# Fitting a nanobody to a Caldilinea carrier domain

A protein surface that mixes oily side chains with charged ones poses a chemical problem: a binder gains by covering hydrocarbon, but pays for every polar group it strips of water and leaves unpaired. The surface here is a largely helical site on a carrier domain-containing protein from Caldilinea.

Target sequence: MQTTTVKLDRDTVVQVILAALRDVLESQGVEELPALDETTRLIGRSAVLDSMGLVTLIVEVEQRLEADYDLVVVLADDRAMSQTRSPFLSVATLADYVMQLAAEQV

Starting nanobody: QVQLQESGGGLVQPGGSLRLSCAASGSGVSDAFMGWYRQAPGKQREPVAISDDDGILNYAEPVKGRFTISRDNAQNKVYLQMNSLKPEDTAVYYCWLFNLRRGFRSWGQGTQVTVSS

Here is the predicted structure of the unmutated complex.
């Protein structure tokens, strides 16, 4: 009976990012995950990921958004670099950027 | 922007070795993340090895100790030396590049590696 498409809202995007983040950290052998929420940092010295983890997260989020919500976005592109604030700073800023890209599509 | 071309794939017996090459052309290569992903039939692409923009090397757990990534910035090439190959390593291997500071990414077309007796 669930014939309607799942609507994508910001809370859902945050949960997609957090699930992907958890999976990346577990695959890297992190034994005790820190508390993860939308304030979690993705870049810089306080980031929870190394460089391989960051790029893996970006690819994984893109794949899940397309697979589960039919949303095709490219998170690492020229628009990401022209932002006054990096979209990769935290889970929250990445979620906001996903919402921005989704709103720009018809 | 950046074009990537892989080479060096093929058929090899278990325990054998292969060396993959990736030639990058275009601007923004020298300050990019570069590396290798692979995709086995019916699976999602998974990371194998990465050289970050500071030259730090990282490996996925299944390949640590067997695979070595290296980078030649003068020639804009990245290599993957694969030793002690196992049937589980059978996949299409993709060169990739992410330049987060300049805002672009690129994938190669892939090269098949088959490990079979």
């Amino acid at each position: 009976m669930q014939t309607t498409t799942v609507k994508l809202d910001r809370d859902t995007v945050v949960q997609v990012i957090l699930a992907a983040l958890r999976d990346v950290l577990e695959s890297q052998g992190v034994e005790e995950l820190p508390a993860l929420d939308e304030t979690t940092r993705l870049i810089g010295r306080s980031a929870v990921l190394d460089s391989m983890g960051l790029v893996t997260l970006i690819v994984e989020v893109e794949q899940r958004l397309e697979a589960d919500y039919d949303l095709v976005v490219v998170l690492a592109d020229d628009r990401a670099m022209s932002q006054t604030r990096s979209p990769f700073l935290s889970v929250a800023t990445l979620a906001d950027y996903v919402m921005q890209l989704a709103a720009e599509q018809v | 922007q950046v074009q990537l071309q892989e080479s060096g794939g093929g058929l090899v017996q278990p325990g054998g070795s292969l060396r993959l090459s990736c030639a990058a052309s275009g601007s923004g290569v020298s300050d990019a993340f570069m590396g290798w992903y692979r995709q086995a039939p019916g699976k999602q692409r998974e990371p194998v090895a990465i050289s970050d923009d500071d030259g730090i090397l990282n490996y996925a757990e299944p390949v640590k100790g067997r695979f070595t990534i290296s980078r030649d910035n003068a020639q804009n090439k990245v290599y993957l030396q694969m030793n002690s190959l196992k049937p589980e390593d059978t996949a299409v291997y993709y060169c990739w590049l992410f330049n987060l500071r300049r805002g672009f990414r690129s994938w190669g077309q892939g090269t098949q590696v088959t490990v079979s007796s």

All structures and binding effects described here are computed predictions, not measurements. Numbering runs sequentially along each chain, with no antibody scheme. Residues belong to the nanobody unless marked as the target's. Each mutant is made from, and compared with, the current lead. Initially that is the starting nanobody, which has no reliable modelled pose, so its contacts are unknown.

## The CDR loops

Would a mutant with F33→N in CDR1 and R101→F in CDR3 be preferred over the current lead? No, the lead is predicted to bind better. The mutant also lacks a reliable pose, and neither change can be singled out.

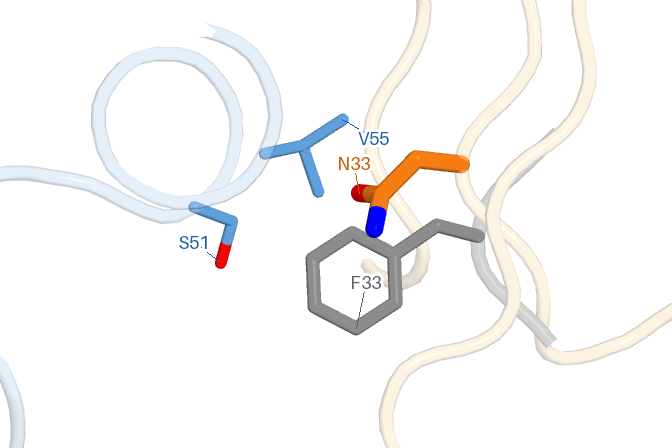
F33→N near target S51 and V55, with the old side chain gray, the new one orange and target residues blue. Dashes in these pictures mark polar contacts in a single prediction; a bond that most other predictions lack is treated as absent in the text.

Would you keep R105→Y, in CDR3, or drop it? Drop it; predicted binding suffers. No dependable pose emerges to explain why the aromatic ring fares worse.

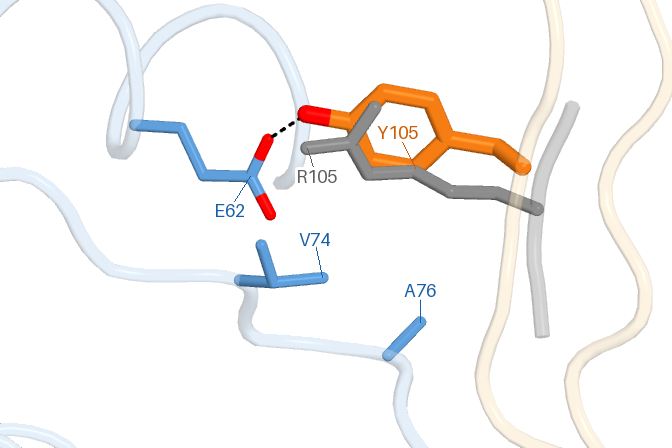
R105→Y with target E62, V74 and A76.

Should we expect W96→I, at the base of CDR3, to boost binding? No, expect about the same. Isoleucine only grazes target V59, and the lead keeps its tryptophan.

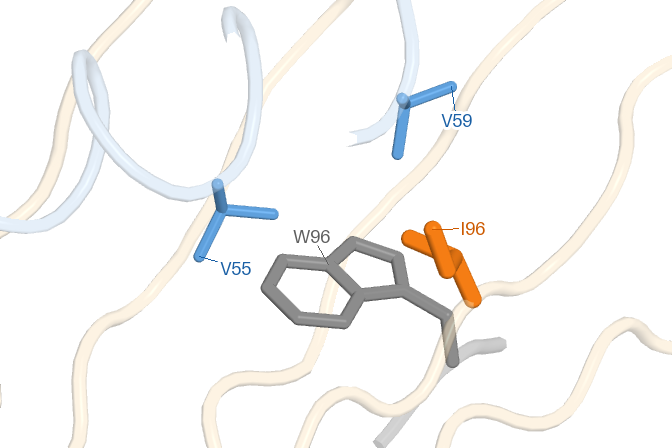
W96→I with target V55 and V59.

Consider L100→V in CDR3. Does it raise, lower or preserve binding? It roughly preserves it in the model. The side chain is shorter but still oily, the pose remains uncertain, and leucine stays.

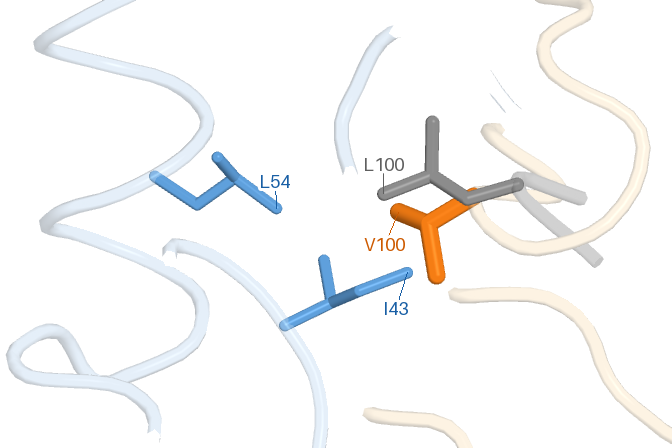
L100→V with target I43 and L54, the old binder laid onto the new pose.

Does binding survive R102→K, in CDR3, intact? Yes, it is predicted to be about level. Lysine retains the positive charge and brushes target D78 and M81, but is not adopted.

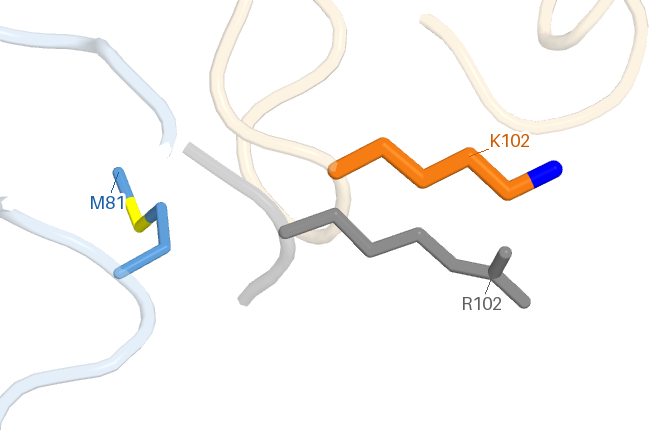
R102→K with target M81.

Is the CDR3 mutant F98→T worse at binding than the current lead? Yes, it is computed to be worse. Losing a large hydrophobic ring may matter, though no trustworthy pose supports that inference.

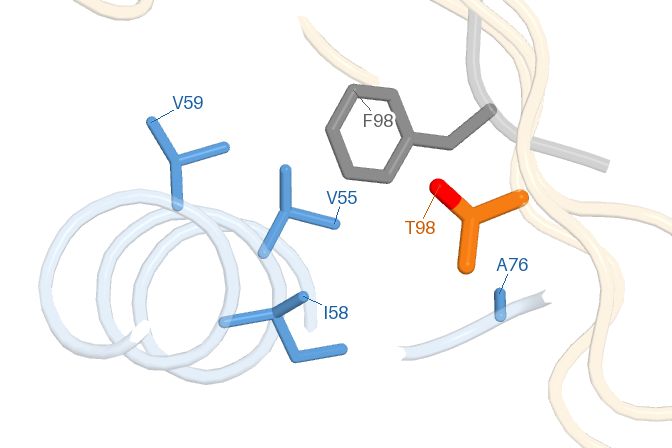
F98→T with target V55, I58, V59 and A76.

Would G103→D, also in CDR3, be preferred for engaging the target? No, the lead is expected to bind better. Aspartate adds a possibly unwelcome negative charge, but the mutant's placement is too uncertain to tell.

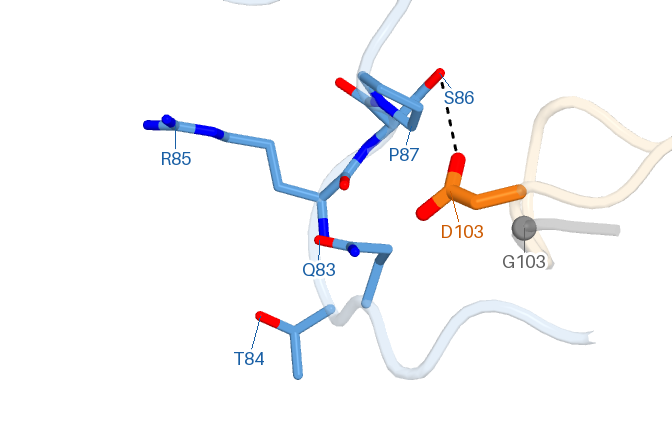
G103→D with target Q83 through P87, the old binder laid onto the new pose.

Would you keep or drop F33→E together with N58→I in CDR2? Drop the pair; modelled binding suffers. There are no reliable contacts to explain the decline.

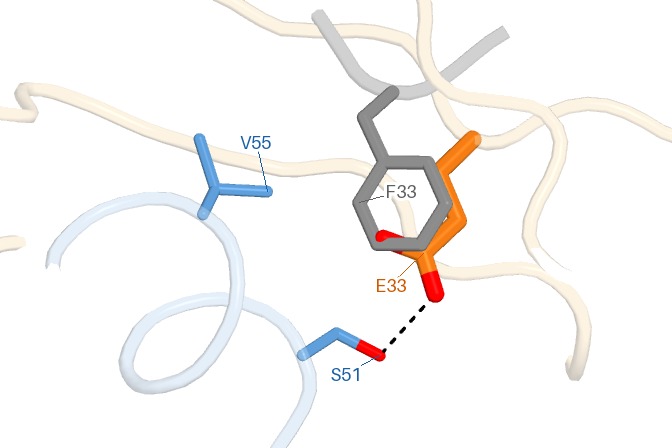
F33→E with target S51 and V55.

Should we expect R105→Q to boost binding? Yes, a large boost is predicted, and this mutant becomes the current lead. The complex now has a well-defined pose, with Q105 hydrogen-bonded to target E62. A neutral amide may fit this spot better than the longer arginine or bulkier tyrosine.

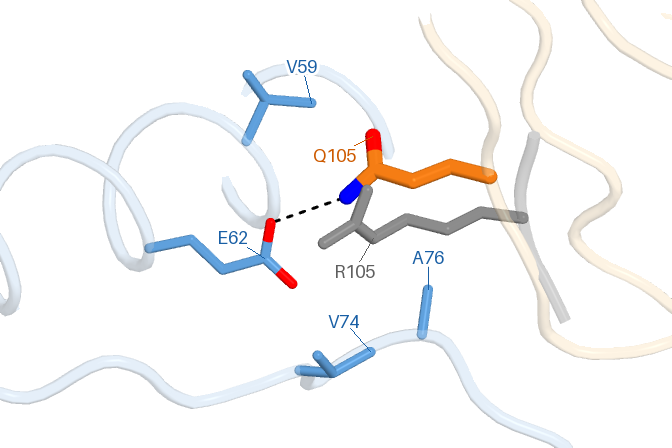
R105→Q with target V59, E62, V74 and A76.

## Along the target helix bearing M52 and V55

Consider F33→L with N58→L. In the lead, F33 rests against target S51, M52 and V55, and N58 against target M52. Does the pair raise, lower or preserve binding? It lowers predicted binding sharply. The pose becomes uncertain, suggesting that oily side chains alone are not enough here, though either change could be responsible.

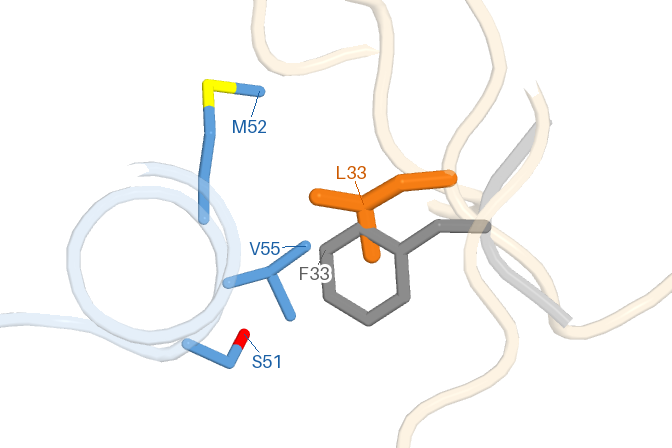
F33→L with target S51, M52 and V55.

Does binding survive L100→G, which removes a side chain lying against target L54? No, it weakens greatly in the model. No reliable pose remains, perhaps because glycine both gives up hydrophobic contact and loosens the loop.

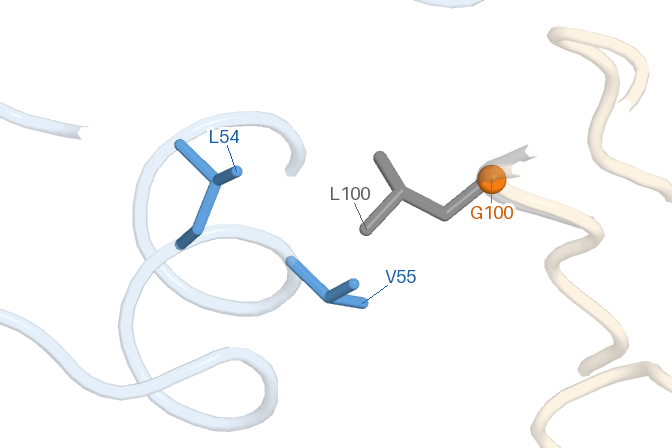
L100→G with target L54 and V55, the mutant laid onto the earlier design's pose.

Is L100→F, which replaces that same neighbour of target L54 with a ring, worse than the current lead? Yes, predicted binding is far worse. The pose is again unresolved. Phenylalanine is amply hydrophobic, so its size or shape is the likelier problem.

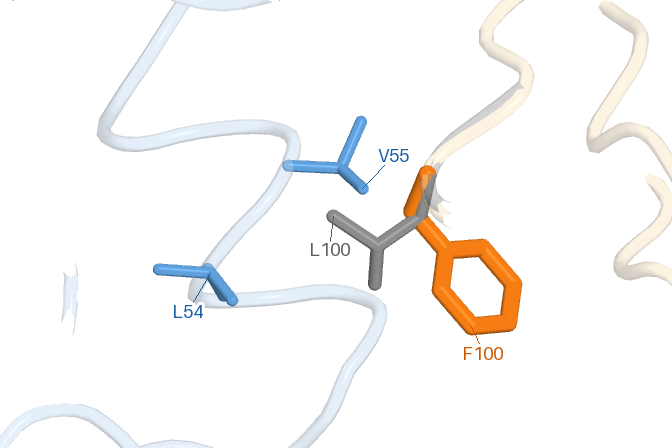
L100→F with target L54 and V55, the mutant laid onto the earlier design's pose.

Would W96→V with R102→H be preferred, given that W96 covers target V55 and V59 while R102 only skims target D78 and M81? No, the lead is predicted to bind far better. The mutant cannot be placed with confidence. Losing tryptophan's broad surface is a plausible cause, but the changes are not separated, and W96→I makes little difference in the starting nanobody.

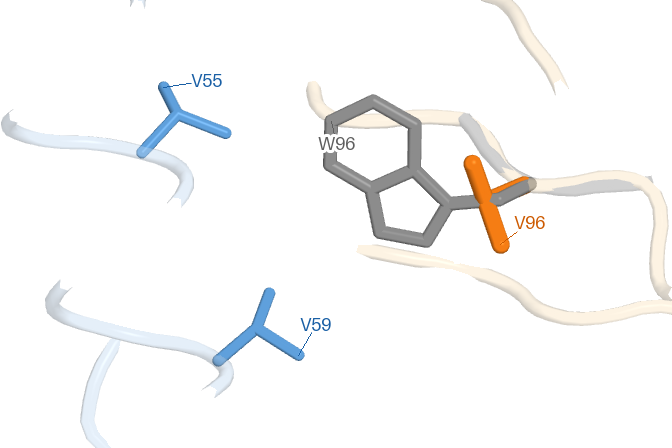
W96→V with target V55 and V59, the mutant laid onto the earlier design's pose.

Would you keep I50→L with I56→V in CDR2, where I50 presses on target M52 and I56 just reaches it? Keep them; computed binding improves, and both enter the current lead. L50 still presses on that methionine and V56 still grazes it, so the contacts do not explain the gain or assign it to either change.

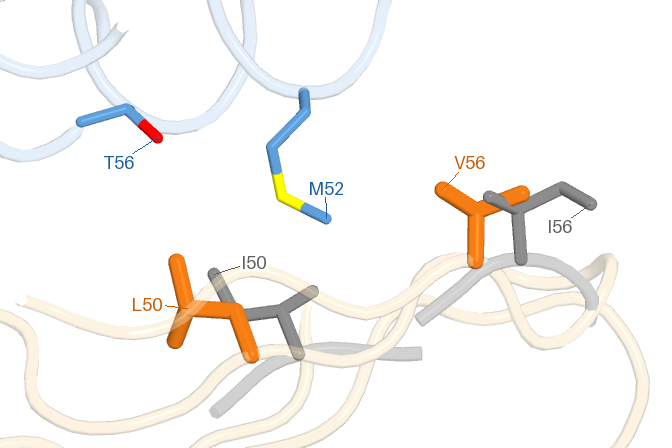
I50→L and I56→V with target M52 and T56.

## CDR3, the target helix and the adjoining loop

Should we expect a boost from Q105→R, where glutamine hydrogen-bonds to target E62 and lies against target A76? No, expect a steep decline, even though arginine forms a salt bridge with target E62.

Contacts shift elsewhere too. L50 and D52 gain contacts with target S51, and L100 trades target L54 for target F88, while F33 loses target M52 and F98 loses target V59. Accommodating arginine seems to disturb hydrophobic packing by more than the charge pair repays.

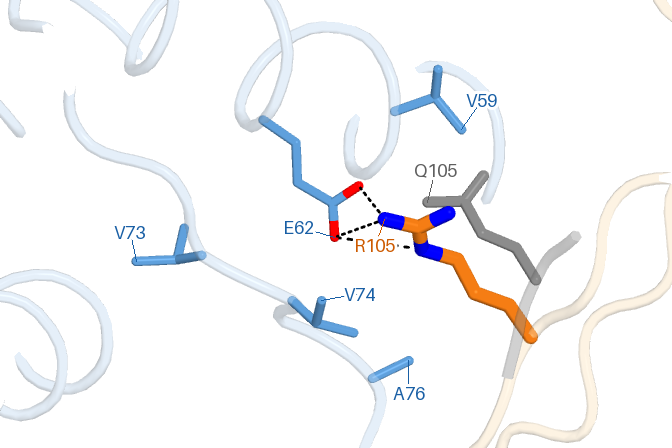
Q105→R with target V59, E62, V73, V74 and A76.

Consider G103→L, at a glycine whose backbone hydrogen-bonds to the backbone of target D77 and D78. Does it raise, lower or preserve binding? It raises predicted binding, and the change joins the current lead. Leucine keeps those bonds and nestles against target A76, D77, M81 and F88. It probably fills a partly hydrophobic space, whose acidic neighbours could also explain the poorer showing of aspartate.

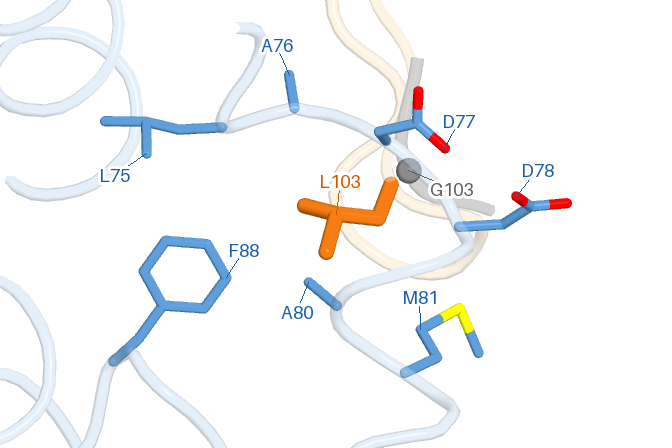
G103→L with target residues including A76, D77, D78, M81 and F88.

Does binding survive L100→S intact, now that this leucine sits against target V55? No, it is predicted to weaken greatly. Serine hardly reaches that valine, and framework Q44 loses its hydrogen bond to the backbone of target Q63. A small polar group probably cannot replace leucine's packing, consistent with the loss on glycine and the earlier tolerance of valine.

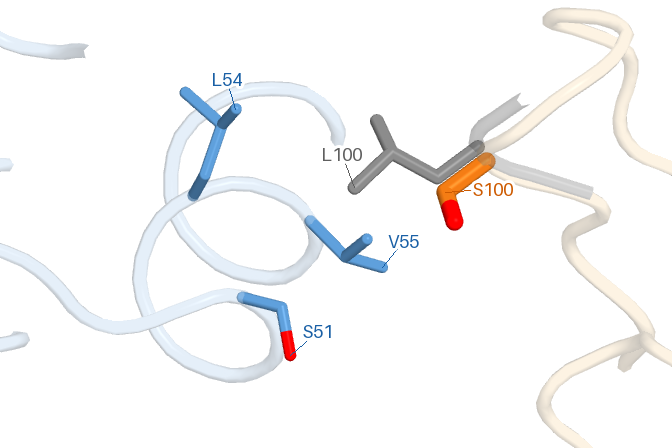
L100→S with target S51, L54 and V55.

Is L50→M with F98→Q worse than the current lead, in which L50 meets target M52 and F98 spans target V55, I58, V59 and A76? Yes, modelled binding is far worse, and no dependable pose remains. Putting an amide into that oily cluster is the likely cost, in line with F98→T, although the methionine may contribute.

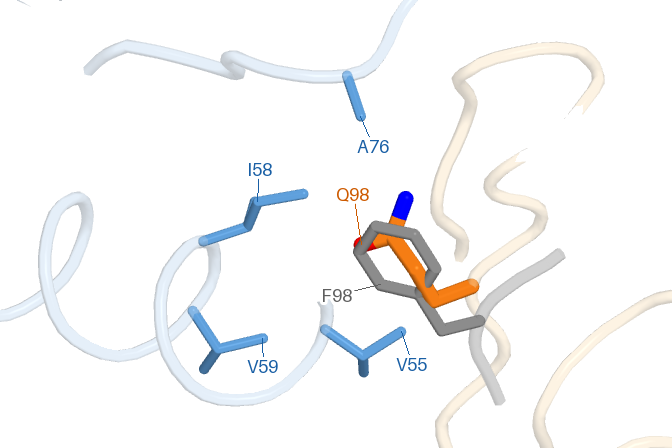
F98→Q with target V55, I58, V59 and A76.

## The whole interface

The best design carries I50→L, I56→V, G103→L and R105→Q. It is predicted to bind far better than the starting nanobody, with a confidently modelled interface.

Final sequence: QVQLQESGGGLVQPGGSLRLSCAASGSGVSDAFMGWYRQAPGKQREPVALSDDDGVLNYAEPVKGRFTISRDNAQNKVYLQMNSLKPEDTAVYYCWLFNLRRLFQSWGQGTQVTVSS

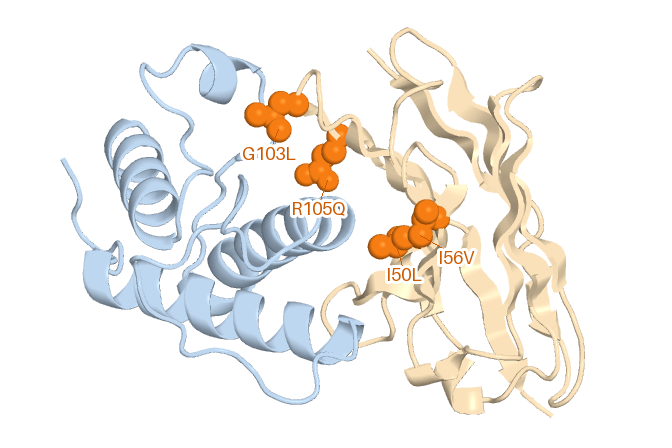
The final complex, with the target pale blue, the binder pale orange and side chains that differ from the start as orange spheres.

The predictions favor broad hydrophobic cover for the target helix. F33, W96, F98 and L100 gather around target V55, while W96, F98 and framework Y37 and W107 cover target V59. F33, L50 and N58 meet target M52, with L50 favored as a pair with V56. Framework Q44 and the backbone of R45 add hydrogen bonds to target Q63, though no mutant probes these framework positions.

The clearest preferences lie in CDR3: a ring at 98, a medium aliphatic side chain at 100, leucine at 103 with its backbone bonds intact, and neutral glutamine at 105 facing target E62. The predictions argue against small polar residues at 98 or 100, glycine or phenylalanine at 100, aspartate at 103, and arginine or tyrosine at 105. They also favor leaving the aromatic F33 and W96 in place, though that advice rests on contacts and paired changes.